# Minibinder edits against phosphocarrier protein NPr

The target was phosphocarrier protein NPr from Tautonia.

Target sequence: MPSDLRDPRHPAAPPGGRRRTGPPMSQDPHLARRRVEITNAYGLHLRPAEKFVGLAGRFVAEVRVRHEGREFNGKSILDLMSLAAECGTWLEVEALGPDAEAAVAALAELVAARFGEEANPAPCPPPATDPGPAGGLRP

Starting minibinder: EFDEFDKLIKYLKKKGKKYLADILEYLKELVEKLDNDDDHKIDSDQLDQLIKVFKKFKKKMGKEDPEEAEFLEMLIEILEFIKKKLK

Structure prediction before any mutation:
Amino acid sequence: MPSDLRDPRHPAAPPGGRRRTGPPMSQDPHLARRRVEITNAYGLHLRPAEKFVGLAGRFVAEVRVRHEGREFNGKSILDLMSLAAECGTWLEVEALGPDAEAAVAALAELVAARFGEEANPAPCPPPATDPGPAGGLRP
Amino acid sequence: EFDEFDKLIKYLKKKGKKYLADILEYLKELVEKLDNDDDHKIDSDQLDQLIKVFKKFKKKMGKEDPEEAEFLEMLIEILEFIKKKLK
Repeated sequence: MPSDLRDPRHPAAPPGGRRRTGPPMSQDPHLARRRVEITNAYGLHLRPAEKFVGLAGRFVAEVRVRHEGREFNGKSILDLMSLAAECGTWLEVEALGPDAEAAVAALAELVAARFGEEANPAPCPPPATDPGPAGGLRP
Repeated sequence: EFDEFDKLIKYLKKKGKKYLADILEYLKELVEKLDNDDDHKIDSDQLDQLIKVFKKFKKKMGKEDPEEAEFLEMLIEILEFIKKKLK
């Protein structure tokens, strides 16, 4: 397709001023989506599900979670737990409503922060060198 | 039995565990449907899924979070009671 160089004789030479009031680069603010990965070791068990629902409930938007063609109500703790997402699971978080972008962003941050479960919720102890740390019960 | 639900729900709310109390409220409603002969309004497949999921997480959390595992066990027992009554 030879519109390769966009024909320099034919540039978008908008003489009549600016016609790009800047269609938003973002999508419809009433619908937002984000793919997230569950990376906390025990997955979407009761505590993470509780945190997810509690956060989702702060937004007016409907919140849906999708996985492998199934849809779950992101404001229902039982529905989310029935999803049984394990570590390594990718989910799609979707929000529909006036604060959809804020809802998706907040929920994605919660998932990325592993629902506040710390770096070693299920440590795999290194098999090697265990020199007996001098003070360490736990950090 | 019905009094035990209300006592536990009230206790959880006093402890600031609102979402755990909400789960018990839902289960209490299912039991009420059984008592009022409204069991046709209970989705048996959903019960089976919840039981399966709760058993899975109870096993995972038994060492890492025994309090959650105990709560999940209680939920499993209630769900299995409801399922048994649907038979």

All structures and binding outcomes here are computed predictions, and none was tested by experiment.

Round 1. K18P, in binder helix 2, was predicted to be tolerated. Neither lysine nor proline made steady contact with the target, although binder Q49 stopped packing against target S82. The starting design remained the parent sequence.

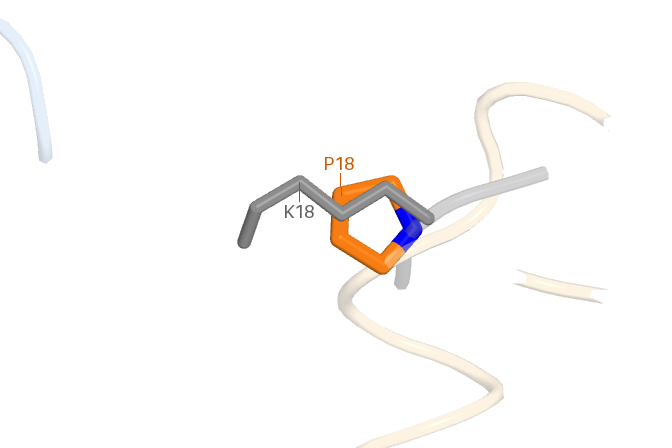
K18P, with the old side chain gray and the new one orange; target residues, blue in close-ups, are too distant to appear here. These views use one predicted model apiece and draw its polar contacts as dashes; some don't hold up in repeat predictions, and the text doesn't count them.

Round 2. I23L, also in helix 2, was predicted to weaken binding and was dropped. Both isomers lay against target I77 and L78, but binder Y19 lost its contact with target E50. Side-chain shape may therefore matter at this hydrophobic patch.

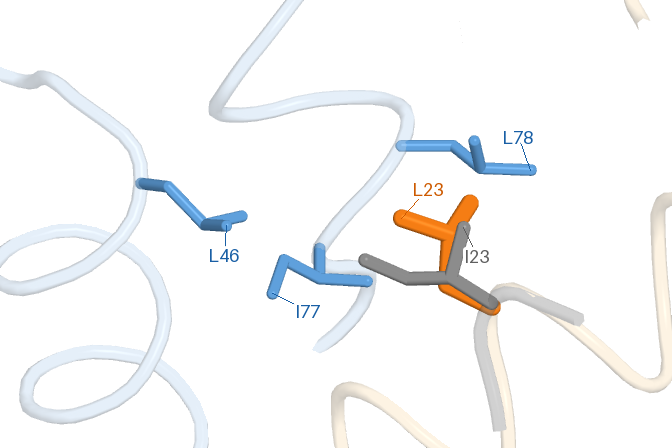
I23L beside target L46, I77 and L78.

Round 3. With F54H, in helix 3, predicted binding was much weaker, and the edit was discarded. The phenylalanine had packed against target L78 and M81, whereas the variant could not be placed reliably. A polar imidazole probably suits these nonpolar neighbours poorly.

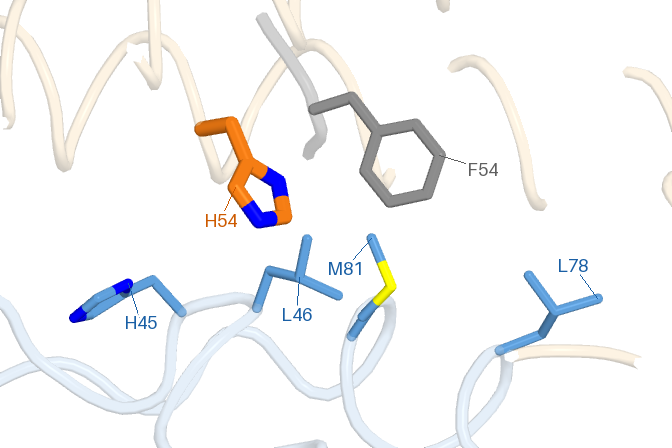
F54H with target H45, L46, L78 and M81.

Round 4. F57V, in helix 3, ranked far lower and was dropped. The ring had covered target L44, H45, M81 and A84, and no dependable binding mode emerged with valine. This short side chain may have left too much space unfilled.

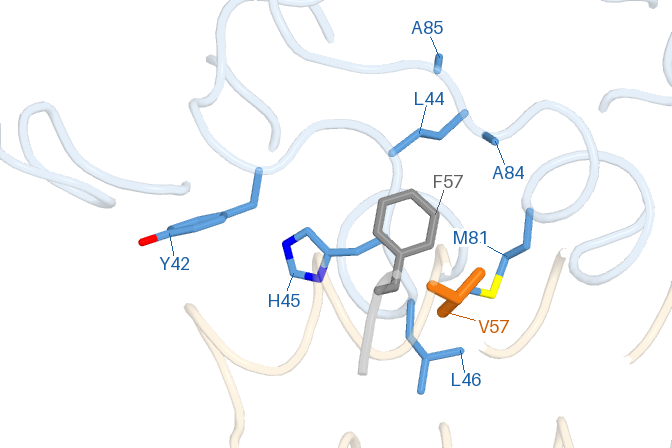
F57V overlaid on the earlier pose, near target L44, H45, M81 and A84.

Round 5. F54V was predicted to be very damaging and was not kept. As with histidine, the position of the binder became uncertain. Valine is nonpolar but small, so the two results suggested that target L78 and M81 favor bulk as well as hydrophobicity.

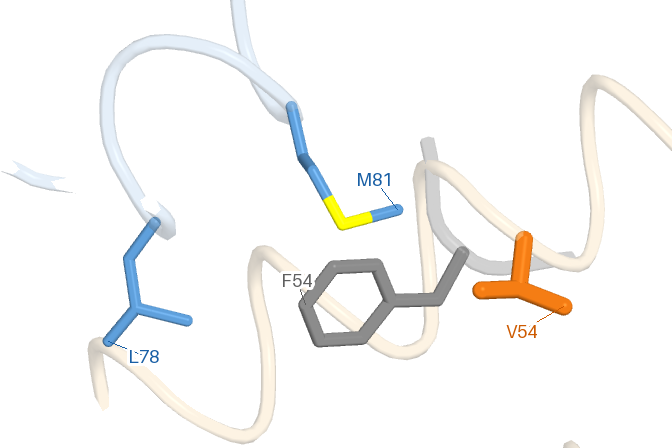
F54V next to target L78 and M81.

Round 6. Q49H, in helix 3, was predicted to strengthen binding and entered the parent sequence. Like glutamine, histidine packed against target S82 and hydrogen-bonded to its backbone, while binder V53 lost contact with that serine. The more rigid side chain may hold the bond better, but the contacts alone did not explain the gain.

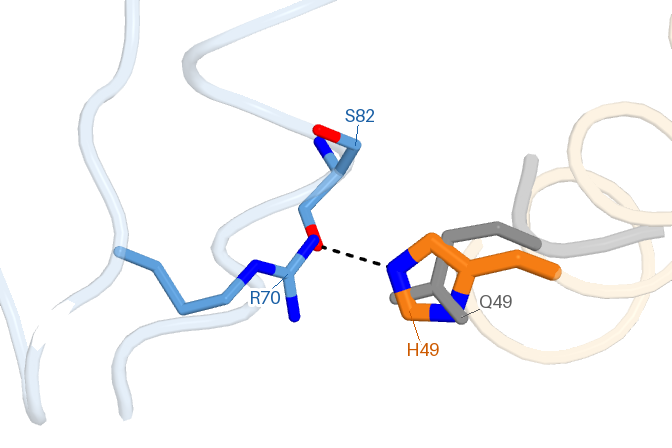
Q49H with target R70 and S82.

Round 7. I23V ranked lower than the new parent sequence and was dropped. Valine still reached target I77 and L78, and binder F54 gained contact with target L78. Since both leucine and valine fell short, the fit probably depended on isoleucine's combination of length and branching.

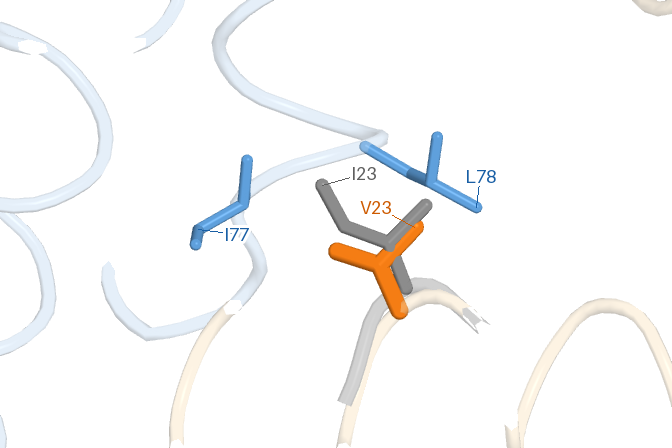
I23V beside target I77 and L78, with the old binder overlaid on the new pose.

Round 8. The modelled interaction got weaker with L50M, in helix 3, so leucine stayed. Both residues packed against target L78 and S82. Methionine's greater flexibility may have carried a cost, though no change in contacts accounted for the loss.

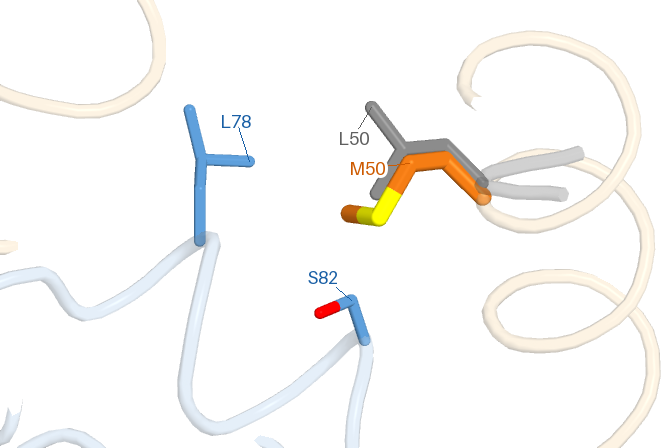
L50M against target L78 and S82.

Round 9. V53I/M61L, both in helix 3, was predicted to weaken binding, and neither edit was kept. Binder I53 reached target M81 and S82 in addition to A84, and L61 retained methionine's contacts with target Y42 and H45. Broader contact thus brought no benefit, and the loss could not be assigned to either edit.

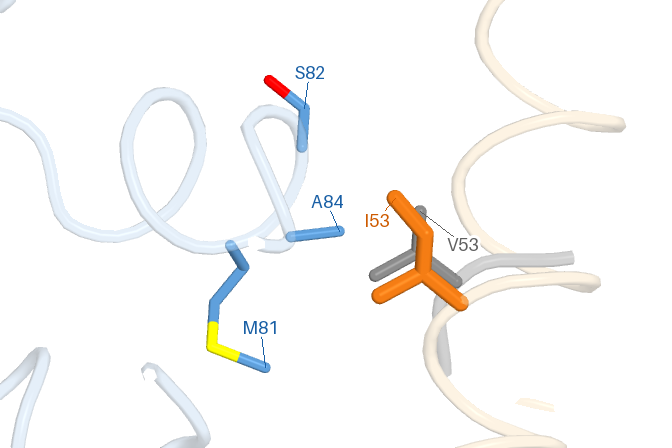
V53I with target M81, S82 and A84.

Round 10. L20Q, in helix 2, was predicted to be advantageous and joined Q49H in the parent sequence. Leucine had packed against target L46 and E50. Glutamine kept the L46 contact and hydrogen-bonded to E50, suggesting that an amide suits this boundary between nonpolar and charged surface.

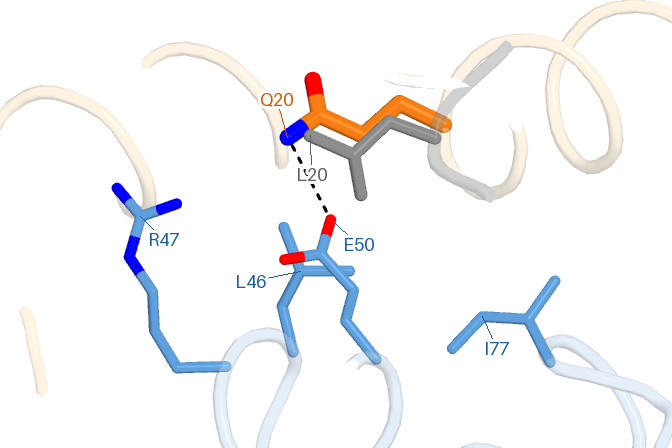
L20Q among target L46, R47, E50 and I77.

Round 11. F57Y left predicted binding about the same and was not adopted. Tyrosine preserved the packing against target L44, H45 and A84 and added a hydrogen bond to the L44 backbone, while binder I23 regained target L78. The new bond may only have repaid the cost of taking the hydroxyl out of water.

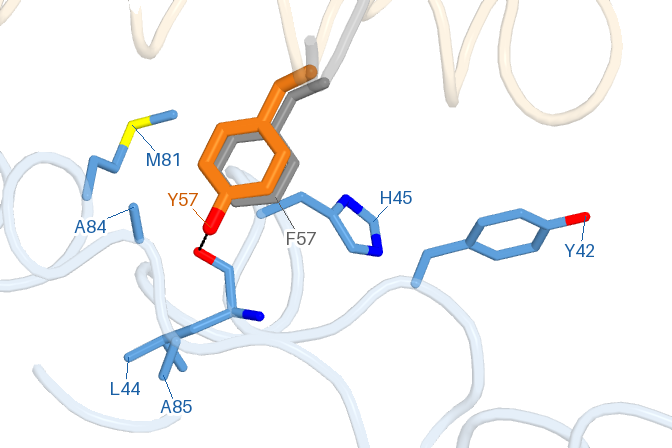
F57Y near target L44, H45, M81 and A84.

Round 12. K56R, in helix 3, was predicted to be tolerated, with no gain to carry forward. Arginine formed the same salt bridge to target E86 as lysine, and binder F57 regained contact with target M81. Either positive side chain appeared to serve.

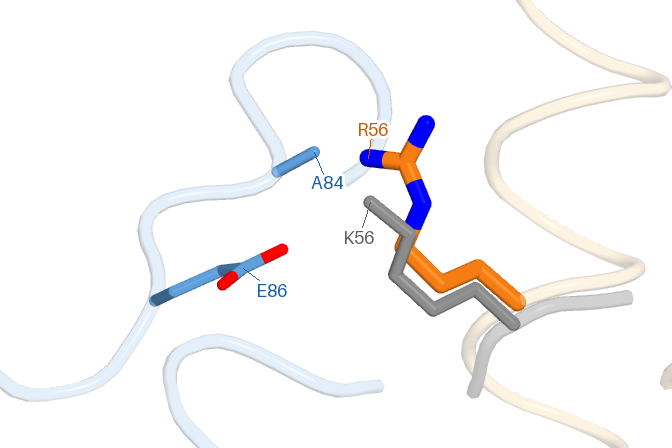
K56R with target A84 and E86.

Round 13. L50F ranked level with the parent sequence, which was retained. Phenylalanine took over leucine's contacts with target L78 and S82, and binder I23 again reached target L78. The site evidently had room for a ring, so size alone was unlikely to explain the methionine result.

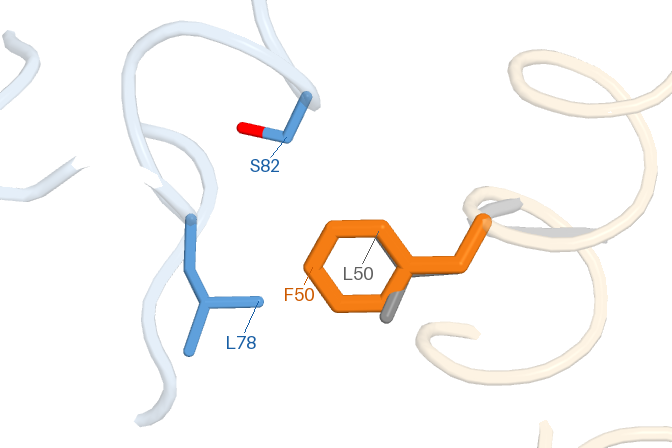
L50F against target L78 and S82, with the old binder overlaid on the new pose.

Round 14. K56R/E68Q made little difference to predicted binding and was set aside. Binder R56 kept the bridge to target E86 and added a hydrogen bond to the A84 backbone. In helix 4, Q68 preserved the hydrogen bonds to target H45 and the L46 backbone but lost glutamate's salt bridge to R47. Elsewhere, binder F57 gained target M81, while binder K60 and F71 lost target Y42 and L46, respectively. The charge at binder position 68 seemed dispensable, at least alongside R56.

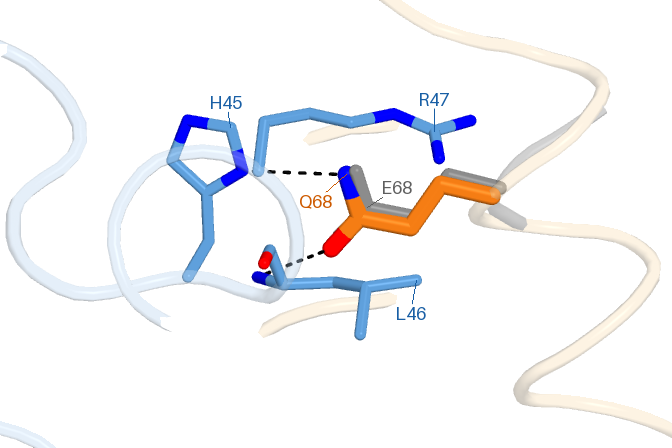
E68Q with target H45, L46 and R47, the old binder overlaid on the new pose.

Round 15. Predicted binding was far weaker with F57H/E68M, which was discarded. No reliable complex was obtained. Histidine put a more polar ring where phenylalanine had met target L44, H45 and A84, and methionine could not reproduce glutamate's bonds to target H45, L46 and R47. Either edit, or both, could have been responsible.

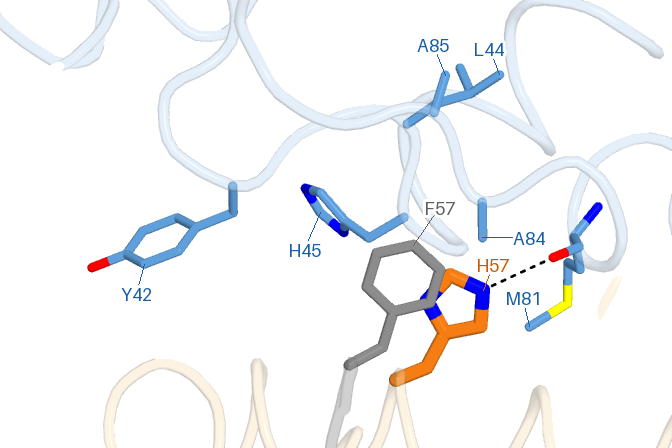
F57H near target L44, H45, M81 and A84.

Round 16. Y19N, in helix 2, was predicted to be neutral and was not kept. Tyrosine had spanned target E50, V53, G54 and I77, whereas asparagine reached only E50 and I77. The ring's extra reach apparently contributed little.

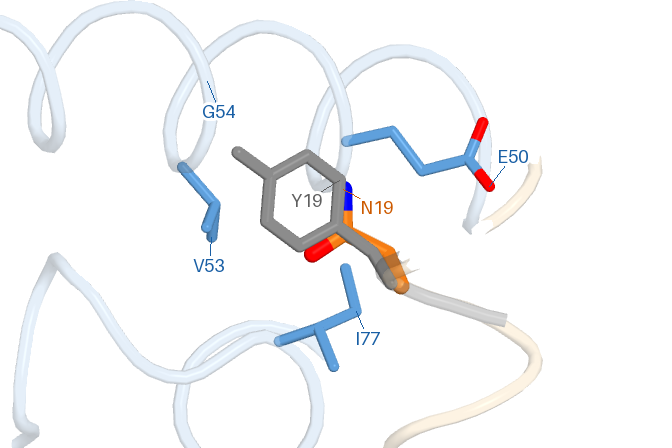
Y19N with target E50, V53, G54 and I77.

Round 17. The modelled interaction was essentially unchanged by E64M, in helix 3, and the parent sequence stood. Methionine packed against target Y42 as glutamate had, while binder L50 lost contact with target L78. An acidic side chain did not appear necessary here.

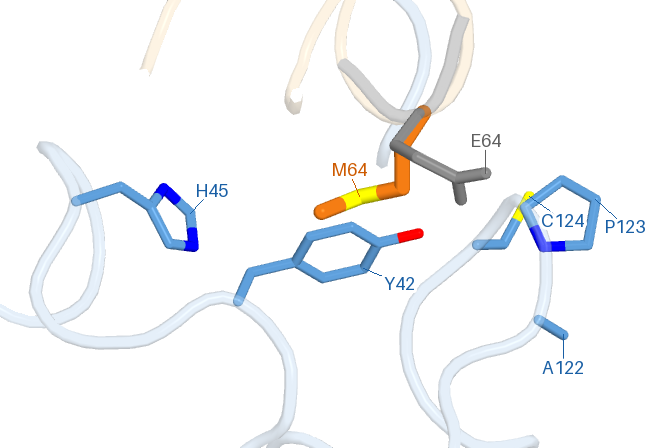
E64M near target Y42 and H45, with the old binder overlaid on the new pose.

Round 18. F57I/E64Y ranked higher, and both edits entered the parent sequence. Binder I57 kept the contact with target H45 but gave up L44 and A84, while Y64 packed against target Y42 in place of glutamate. Contact between the two tyrosines may have helped, and isoleucine may have supplied bulk that valine lacked. Neither edit was tested alone, so neither could be credited.

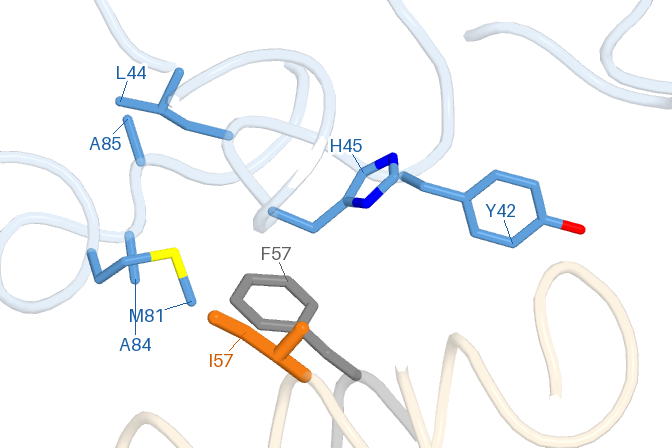
F57I near target L44, H45, M81 and A84.

Round 19. D43N, in a binder loop, was predicted to weaken binding sharply and was dropped. Neither residue touched the target steadily. Binder Y19 lost target I77 and binder F54 gained target L78, but these shifts did not explain so large a loss. An indirect effect of removing the charge was possible.

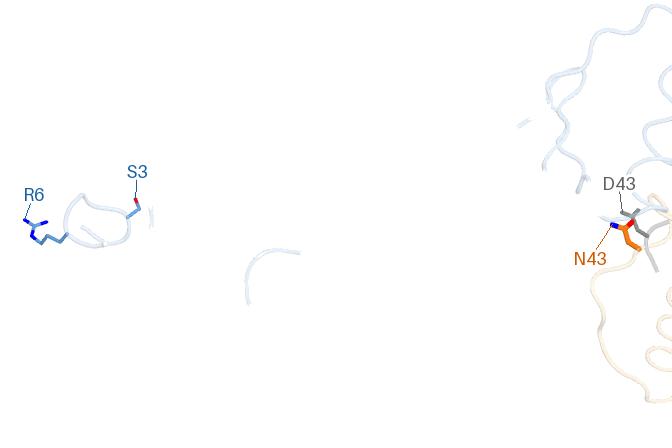
D43N with target S3 and R6.

The best design carried L20Q/Q49H/F57I/E64Y. It ranked far higher than the starting design, and its interface was predicted with confidence.

Final minibinder: EFDEFDKLIKYLKKKGKKYQADILEYLKELVEKLDNDDDHKIDSDQLDHLIKVFKKIKKKMGKYDPEEAEFLEMLIEILEFIKKKLK

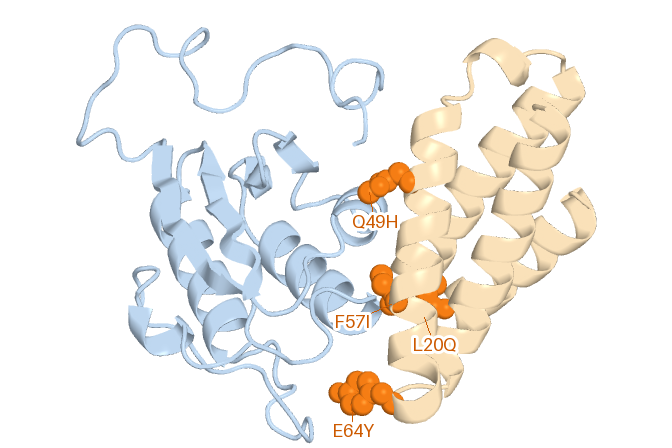
The final complex, with the target pale blue, the binder pale orange and the side chains that differ from the start as orange spheres.

The predictions favored a closely fitted nonpolar surface against target I77, L78 and M81, with isoleucine at binder position 23, leucine or phenylalanine at 50 and phenylalanine at 54. Near target H45, binder position 57 accepted phenylalanine, tyrosine or, together with Y64 against target Y42, isoleucine.

Around this surface, the predictions favored polar partners. Binder H49 bonded to the target S82 backbone, lysine or arginine at 56 paired with target E86, and glutamate or glutamine at 68 bonded to target H45 and the L46 backbone. Glutamine was preferred to leucine at binder position 20, beside target L46, although its bond to E50 did not persist in the final model.

The predictions argued against leucine or valine at binder position 23, methionine at 50, histidine or valine at 54, valine at 57 and asparagine in place of D43. They also disfavored the pairs V53I/M61L and F57H/E68M. Additional contacts alone were a poor guide to stronger predicted binding.